# Tuning a nanobody against an S1 motif protein

The target is an S1 motif domain-containing protein from Bacillota, possibly just one domain of it.

Target sequence: MRERKRVSPRERDLKKQLFEKERPALNVKRGDLLKGRIYNVTDEGAFVFTEENHVGYIHPLEQDGPLKKGMVVEARVTFVRADGRVNLSLRPLKETARVVDAEKIVEYMKKRNGSMPFNDSTPPEVIKEKFGISKAAFKRALGKLFREGLIEDREGWITLK

Starting nanobody, numbered sequentially along the chain: QVQLQESGGGLVQPGGSLRLSCAASGSTSGIYYMGWYRQAPGKQREQVATINSGGVAAYADSVKGRFTISRDNAKNTVYLQMNSLKPEDTAVYYCNAVRFLSELTSIQSWGQGTQVTVSS

Predicted complex (target, then binder):
Amino acid sequence: MRERKRVSPRERDLKKQLFEKERPALNVKRGDLLKGRIYNVTDEGAFVFTEENHVGYIHPLEQDGPLKKGMVVEARVTFVRADGRVNLSLRPLKETARVVDAEKIVEYMKKRNGSMPFNDSTPPEVIKEKFGISKAAFKRALGKLFREGLIEDREGWITLK
Amino acid sequence: QVQLQESGGGLVQPGGSLRLSCAASGSTSGIYYMGWYRQAPGKQREQVATINSGGVAAYADSVKGRFTISRDNAKNTVYLQMNSLKPEDTAVYYCNAVRFLSELTSIQSWGQGTQVTVSS
């Protein structure tokens, strides 16, 4: 390492260089697919510089598997921010809903000592009343929770593990 | 804090031109975007044009080819040259500046607005 700590254009100010090229997402809308490269990953999420020179943000709950700096991704716009940047998702639309619905179910069970009497046999109208979702959505959310080992079926009662 | 002062609005006939100016003062370090929004009576405020510190501009489709945004970083001033004006361009035009505190958080500053009226 030379005593002069000159950083290459890539190393010196990569974020500054991206910022200088950045275009606000003025004509982007929710649902658009944007391709880009992950330029930063933090505890708050992953940040993408798209081919259109937009900055995008992927919340951890909208990620599909681990993300690393340098990865190329194609992501769906979930929200166009007033500051000209975008929120993105790597999850299919149904998978995002499934995560939200699963969280509703878990929160319901937590209020009732970790269990509930509702399952795949519960009538759709009861599911809609209790959770505000369709029976199909409920079944998909239960499937997710079972696959992840977070719940079990004990004689018709669904119980948090 | 960033203060924004707009000028250049007025009354003009269809097909005419106006040039809006917006000067930023105060804590101007770190301003990334400057730009223009407009709000017509009974409508929501909409983004018109934005320019970053490197001179990269973006435009709403409704004004492409007719409006040009430019920026003088030394003066912390943004300009909007509006040509081929139409009655549909009638609105209050607001200057905007965006400063990012982090990759997730921004602060926006707004001018008071300047009236542009396009009428025969």
């Amino acid at each position: 390492m030379r005593e002069r700590k000159r950083v290459s254009p890539r190393e010196r100010d990569l974020k500054k260089q991206l910022f200088e090229k950045e275009r606000p997402a003025l004509n982007v809308k929710r649902g658009d697919l944007l391709k880009g490269r992950i330029y930063n990953v933090t505890d708050e999420g992953a940040f993408v510089f798209t081919e259109e020179n937009h900055v995008g943000y992927i919340h951890p709950l909208e990620q599909d598997g681990p993300l690393k700096k340098g990865m190329v991704v194609e992501a769906r716009v979930t929200f166009v921010r007033a500051d000209g940047r975008v929120n993105l998702s790597l999850r299919p639309l149904k998978e995002t809903a499934r995560v939200v619905d699963a969280e509703k179910i878990v929160e319901y069970m937590k209020k009732r000592n970790g269990s509930m009497p509702f399952n795949d046999s519960t009538p759709p109208e009861v599911i809609k009343e209790k959770f505000g979702i369709s029976k199909a959505a409920f079944k998909r959310a239960l499937g997710k929770l079972f696959r992840e080992g977070l719940i079990e079926d004990r004689e018709g009662w669904i119980t948090l593990k | 804090q960033v203060q924004l002062q707009e000028s250049g609005g007025g009354l003009v006939q269809p097909g005419g031109s106006l040039r809006l100016s917006c000067a930023a003062s105060g804590s101007t370090s770190g301003i990334y975007y400057m730009g223009w929004y407009r709000q017509a009576p009974g409508k929501q405020r909409e983004q018109v044009a934005t320019i970053n510190s490197g001179g990269v501009a973006a435009y709403a489709d409704s004004v492409k080819g007719r409006f040009t945004i430019s920026r003088d970083n030394a003066k912390n001033t943004v300009y909007l040259q509006m040509n081929s004006l139409k009655p549909e361009d009638t609105a209050v035009y607001y200057c905007n500046a965006v400063r990012f505190l982090s990759e997730l958080t921004s602060i926006q500053s707004w001018g008071q607005g300047t009236q542009v009226t396009v009428s025969s």

Every structure and outcome here is a computational prediction, not a measurement.

## 1. F100I

The binder's Phe100, in CDR3, rests against the target's Asp83 and Arg85. Following F100I, the complex is predicted to be less stable, so the starting design remains the incumbent. The mutant cannot be placed reliably on the target. A flat ring can lie along an arginine side chain, and short, branched isoleucine may be a poor substitute.

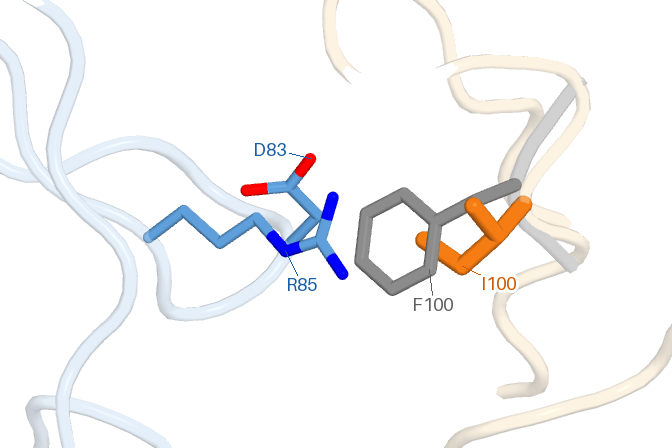
F100I near Asp83 and Arg85, with the old side chain in gray, the new one in orange and target residues in blue. In every panel, a dashed line is a polar contact in that particular model; only those that persist from model to model count as bonds in the text.

## 2. S53K

Ser53, in the binder's CDR2, has no lasting contact with the target. S53K is flagged as making little difference to predicted affinity, and is dropped. Lysine finds no regular partner either, which suggests that this position lies outside the working interface.

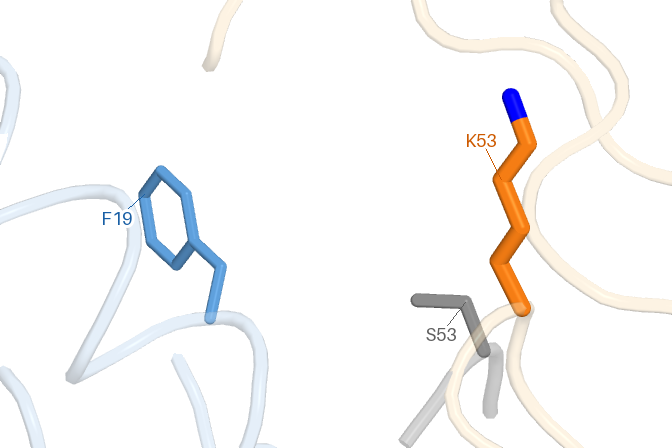
S53K with the target's Phe19.

## 3. Y33A

Tyr33, in the binder's CDR1, hydrogen-bonds to the target's Glu22 and leans on both Glu22 and Pro24. Y33A leaves the predicted grip about as it was, and the incumbent stays.

Alanine makes no persistent contact. Elsewhere, the binder's Thr50 picks up the target's Leu26, while its Glu103 stops resting against the target's Tyr39. For all its contacts, tyrosine seems to bring little net benefit here.

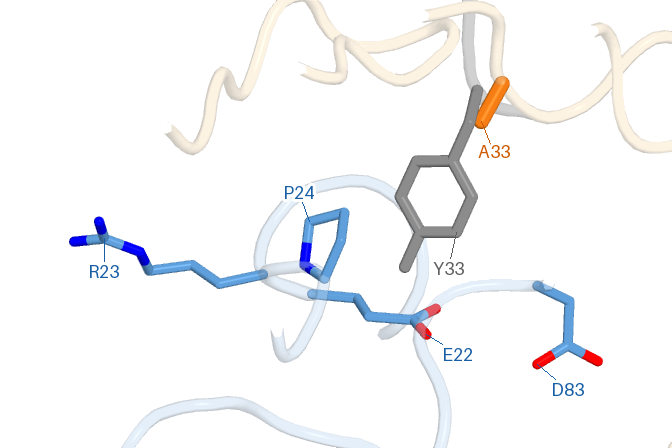
Y33A with the target's Glu22, Arg23, Pro24 and Asp83.

## 4. T50L

The binder's Thr50, in CDR2, sits against the target's Pro24. With T50L, the modelled complex is less stable, and threonine is retained. No dependable binding arrangement emerges, so contacts cannot explain the loss. The longer leucine may simply crowd the proline.

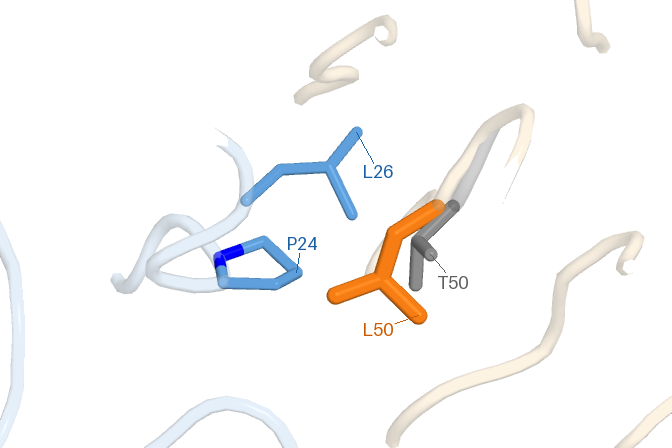
T50L laid onto the earlier design's pose, with the target's Pro24 and Leu26.

## 5. V98K

Val98, in the binder's CDR3, touches the target's Asp83. V98K is flagged for a large predicted affinity loss and is discarded.

Lysine beside aspartate might suggest a salt bridge, but the mutant's placement on the target is too uncertain to show one. A long, charged chain probably fits badly in a space suited to compact valine.

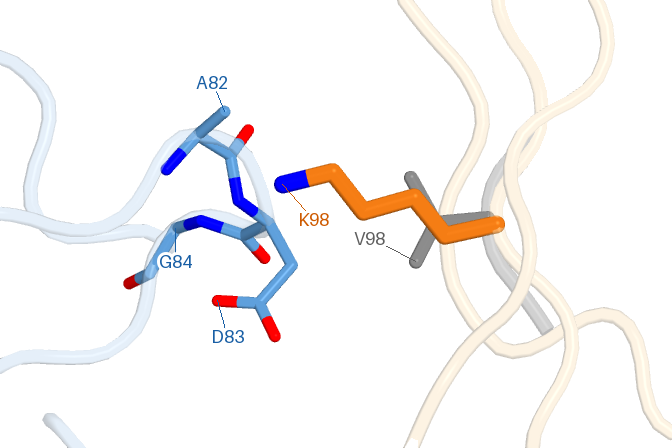
V98K laid onto the earlier design's pose, with the target's Ala82, Asp83 and Gly84.

## 6. F100Y

This mutation adds a hydroxyl to the binder's Phe100, the ring against the target's Asp83 and Arg85. The predicted grip is essentially unchanged, so phenylalanine stays.

Tyr100 keeps both contacts and adds a hydrogen bond to the backbone of Asp83. The ring seems to be what counts, and the new bond may only repay the cost of taking the hydroxyl out of water.

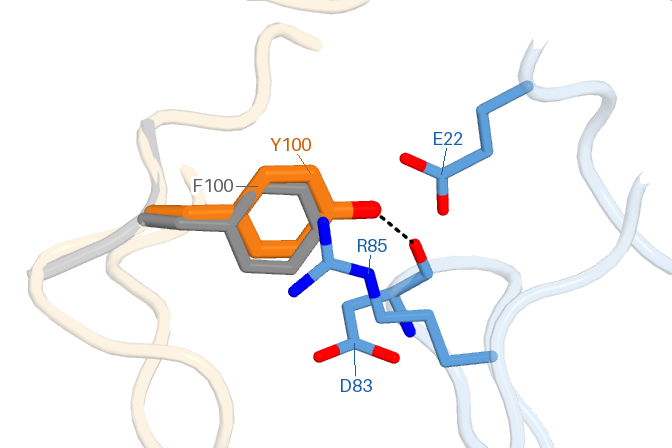
F100Y with the target's Glu22, Asp83 and Arg85.

## 7. Q108F

The binder's Gln108, in CDR3, only grazes the target's Ala82 and Asp83. Following Q108F, the complex is predicted to be about equally stable, and the mutation is not kept. Phe108 does settle against Asp83, but the binder also adopts a different pose, so the value of that one contact is hard to judge.

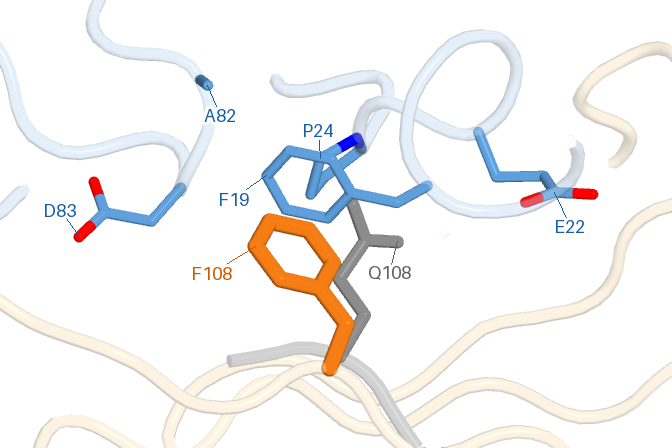
Q108F with the old binder laid onto the new pose, showing the target's Phe19, Glu22, Pro24, Ala82 and Asp83.

## 8. Y33F

The binder's Tyr33 touches the target's Glu22 and Pro24 and hydrogen-bonds to Glu22. Y33F removes only its hydroxyl. The flag is for a large predicted affinity gain, and this mutant becomes the incumbent.

Phe33 gives up the hydrogen bond but still touches Glu22 and Pro24, and now reaches the target's Asp83 and Gly84 too. The backbone of the binder's Ala57 also gains a hydrogen bond to the target's Arg23.

The hydroxyl probably kept the ring from nestling between these two target loops. That would also explain Y33A, which removes a useful ring and an awkward hydroxyl together and comes out even.

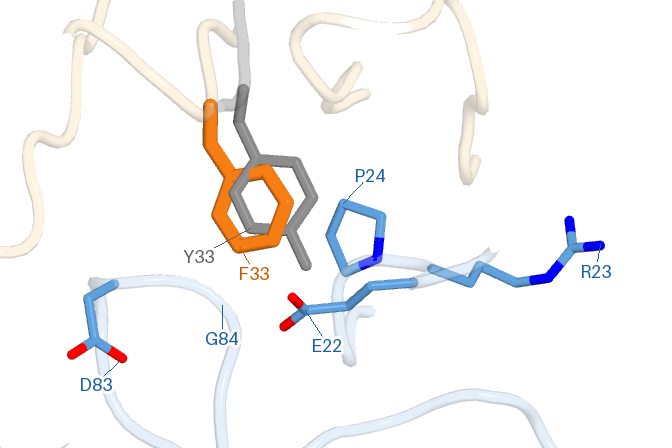
Y33F with the target's Glu22, Arg23, Pro24, Asp83 and Gly84.

## 9. Y32H

In the new incumbent, the CDR1 residue Tyr32 touches the target's Glu22 and hydrogen-bonds to it and to the backbone of Phe19. Y32H tightens the predicted grip, and Y32H+Y33F takes over as the incumbent.

His32 keeps a hydrogen bond to Glu22 and rests against Phe19. In CDR2, Asn52 now bonds to the Phe19 backbone, Val56 meets the target's Lys21, and Ala58 gains contact with Pro24. The smaller polar ring may let both binder loops sit more snugly on this stretch of the target.

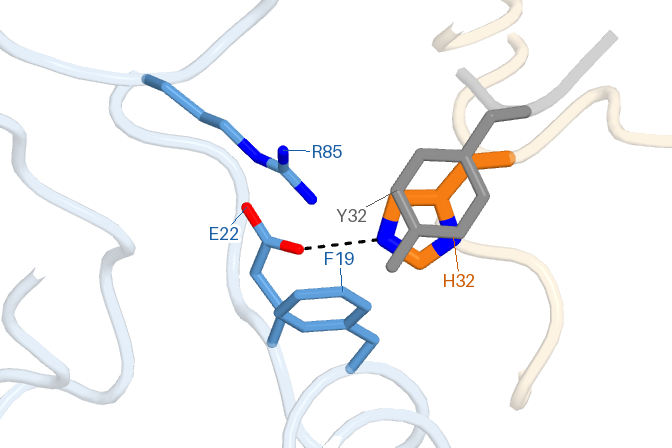
Y32H with the target's Phe19, Glu22 and Arg85.

## 10. F33W

The binder's Phe33 spans the target's Glu22, Pro24, Asp83 and Gly84. After F33W, the modelled complex is less stable, and the incumbent holds. Tryptophan touches the same residues, so the contacts alone don't account for the drop. Its double ring may be too bulky for a site that also seems to disfavor tyrosine's hydroxyl.

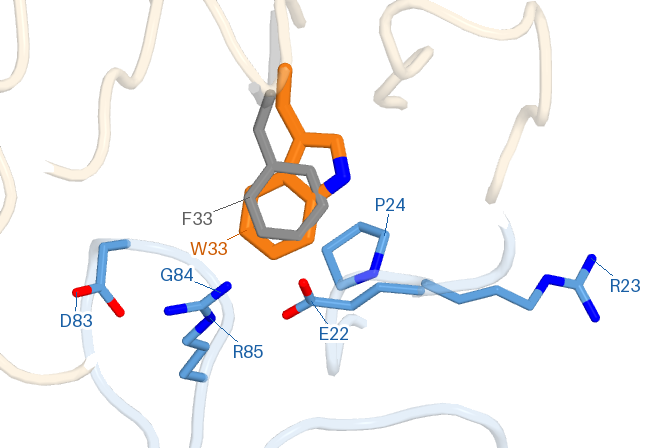
F33W with the target's Glu22, Arg23, Pro24, Asp83, Gly84 and Arg85.

## 11. N52Q

Asn52, in the binder's CDR2, hydrogen-bonds to the target backbone at Phe19, Glu20 and Glu22. N52Q is flagged for a steep fall in predicted affinity and is set aside.

The binder moves to a different pose, where Gln52 touches and hydrogen-bonds to the target's Asn53. Backbone partners have little freedom to adjust, so one extra methylene likely pushes the amide out of register.

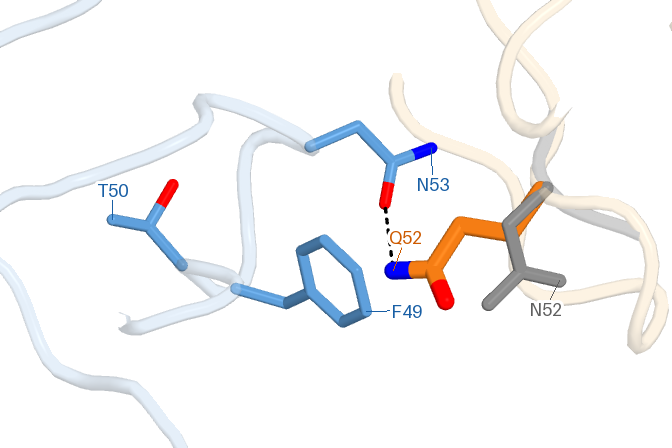
N52Q with the old binder laid onto the new pose, showing the target's Phe49, Thr50 and Asn53.

## 12. F100G

F100G removes the binder side chain that covers the target's Asp83 and Arg85. The predicted grip is much looser, so Phe100 stays.

Gly100 holds no lasting contact. The binder's His32 gains a hydrogen bond to Arg85, while Asn52 loses its bond to the target's Phe19 backbone. Losing the ring is the likely cause, and glycine may also make CDR3 floppier.

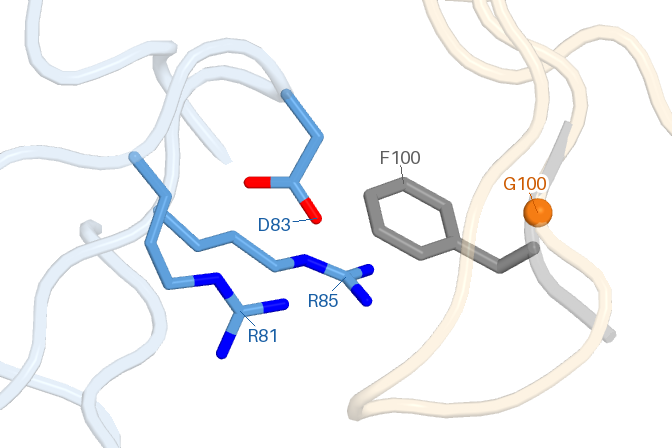
F100G with the target's Arg81, Asp83 and Arg85.

## 13. A57S

The binder's Ala57, in CDR2, makes only marginal contact with the target's Arg23. Following A57S, predicted stability is about the same, and alanine is kept. Ser57 hydrogen-bonds to Arg23 through its backbone, as alanine does in mutant 8, so the added hydroxyl appears to contribute little.

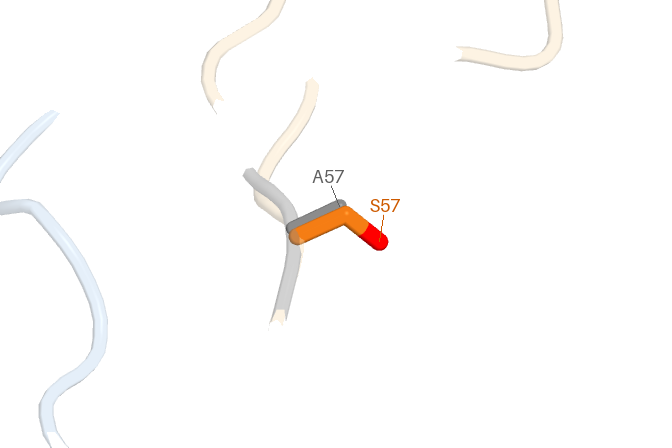
A57S, with no target residue close enough to be drawn.

## 14. V98G

This mutation strips away the binder's Val98 side chain, which lies against the target's Asp83. V98G is flagged for a major loss of predicted affinity and goes no further.

Gly98 no longer keeps contact with the target. The binder's Gln108 moves against Asp83, and its Leu104 loses the target's Phe47. Since lysine fares badly too, valine probably both fills a small space and helps hold CDR3 in shape.

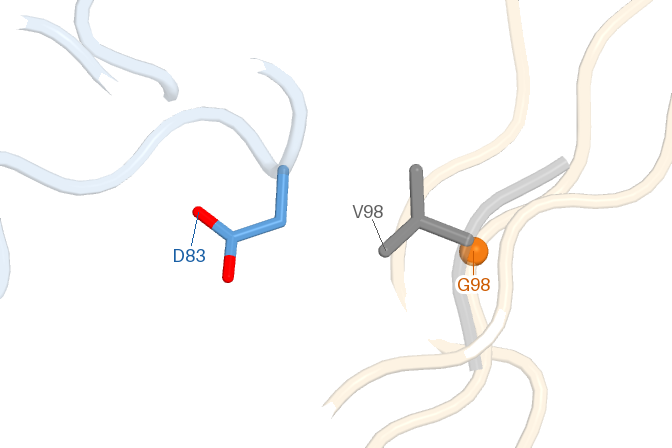
V98G with the target's Asp83.

## 15. F100L

Here leucine replaces the binder's Phe100, which contacts the target's Asp83 and Arg85. The predicted grip loosens, and the incumbent is unchanged.

Leu100 still touches Arg85 but loses Asp83. With tyrosine tolerated and isoleucine, leucine and glycine all worse, this position seems to need the broad face of an aromatic ring.

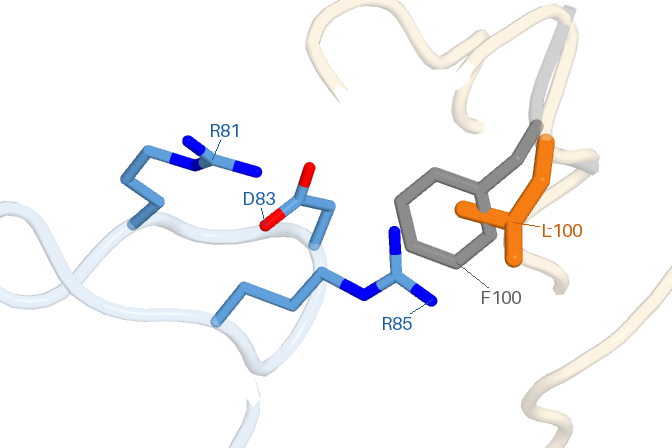
F100L with the target's Arg81, Asp83 and Arg85.

## 16. S106D

Ser106, in the binder's CDR3, touches and hydrogen-bonds to the target's Asp83. With S106D, the complex is predicted to be far less stable, so serine stays. Asp106 remains against Asp83, but a hydrogen bond has given way to two neighboring negative charges, which most likely repel.

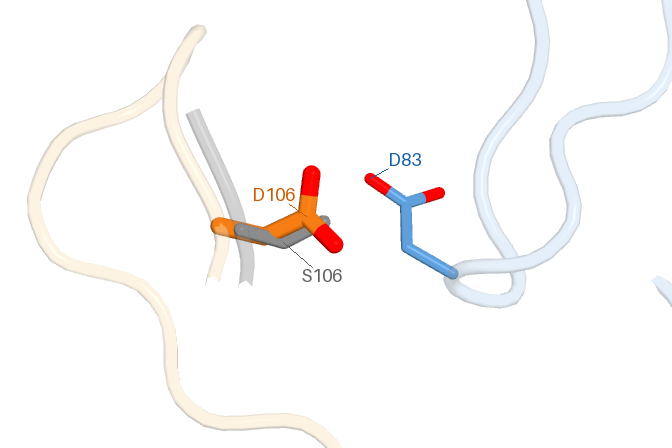
S106D with the target's Asp83.

## What this target wants

The best design is Y32H+Y33F. It is predicted to bind far better than the starting nanobody, though confidence in its modelled interface is only moderate.

Final sequence: QVQLQESGGGLVQPGGSLRLSCAASGSTSGIHFMGWYRQAPGKQREQVATINSGGVAAYADSVKGRFTISRDNAKNTVYLQMNSLKPEDTAVYYCNAVRFLSELTSIQSWGQGTQVTVSS

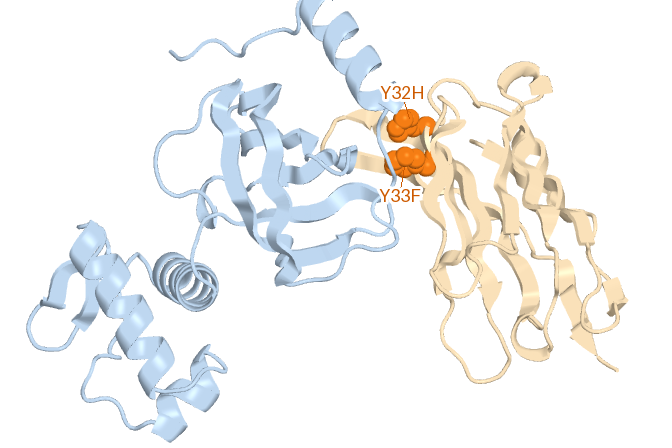
The whole final complex, with the target in pale blue, the binder in pale orange and the side chains that differ from the start as orange spheres.

Along the target's stretch from Phe19 to Pro24, the predictions favor a close fit. That means a small polar ring, histidine, at binder position 32, compact threonine at 50, and asparagine at 52 to meet the target backbone. Position 33 bridges this stretch and the Asp83 loop, and does best with phenylalanine.

Around the target's Asp83 and Arg85, they favor compact valine at binder position 98, phenylalanine or tyrosine at 100, and a neutral hydrogen-bond donor, serine, at 106. The binder's Glu103 also forms a salt bridge with the target's Lys15, and its Leu104 lies against the target's Phe47 and Tyr57, but their importance is untested. The mutations tried at 53, 57 and 108 make little difference.

The predictions argue against extra bulk at 33, 50 and 52, lysine at 98, glycine at 98 or 100, aliphatic replacements for the ring at 100, and a negative charge at 106. On this surface, they reward a side chain that fits more than one that merely adds a hydrogen bond.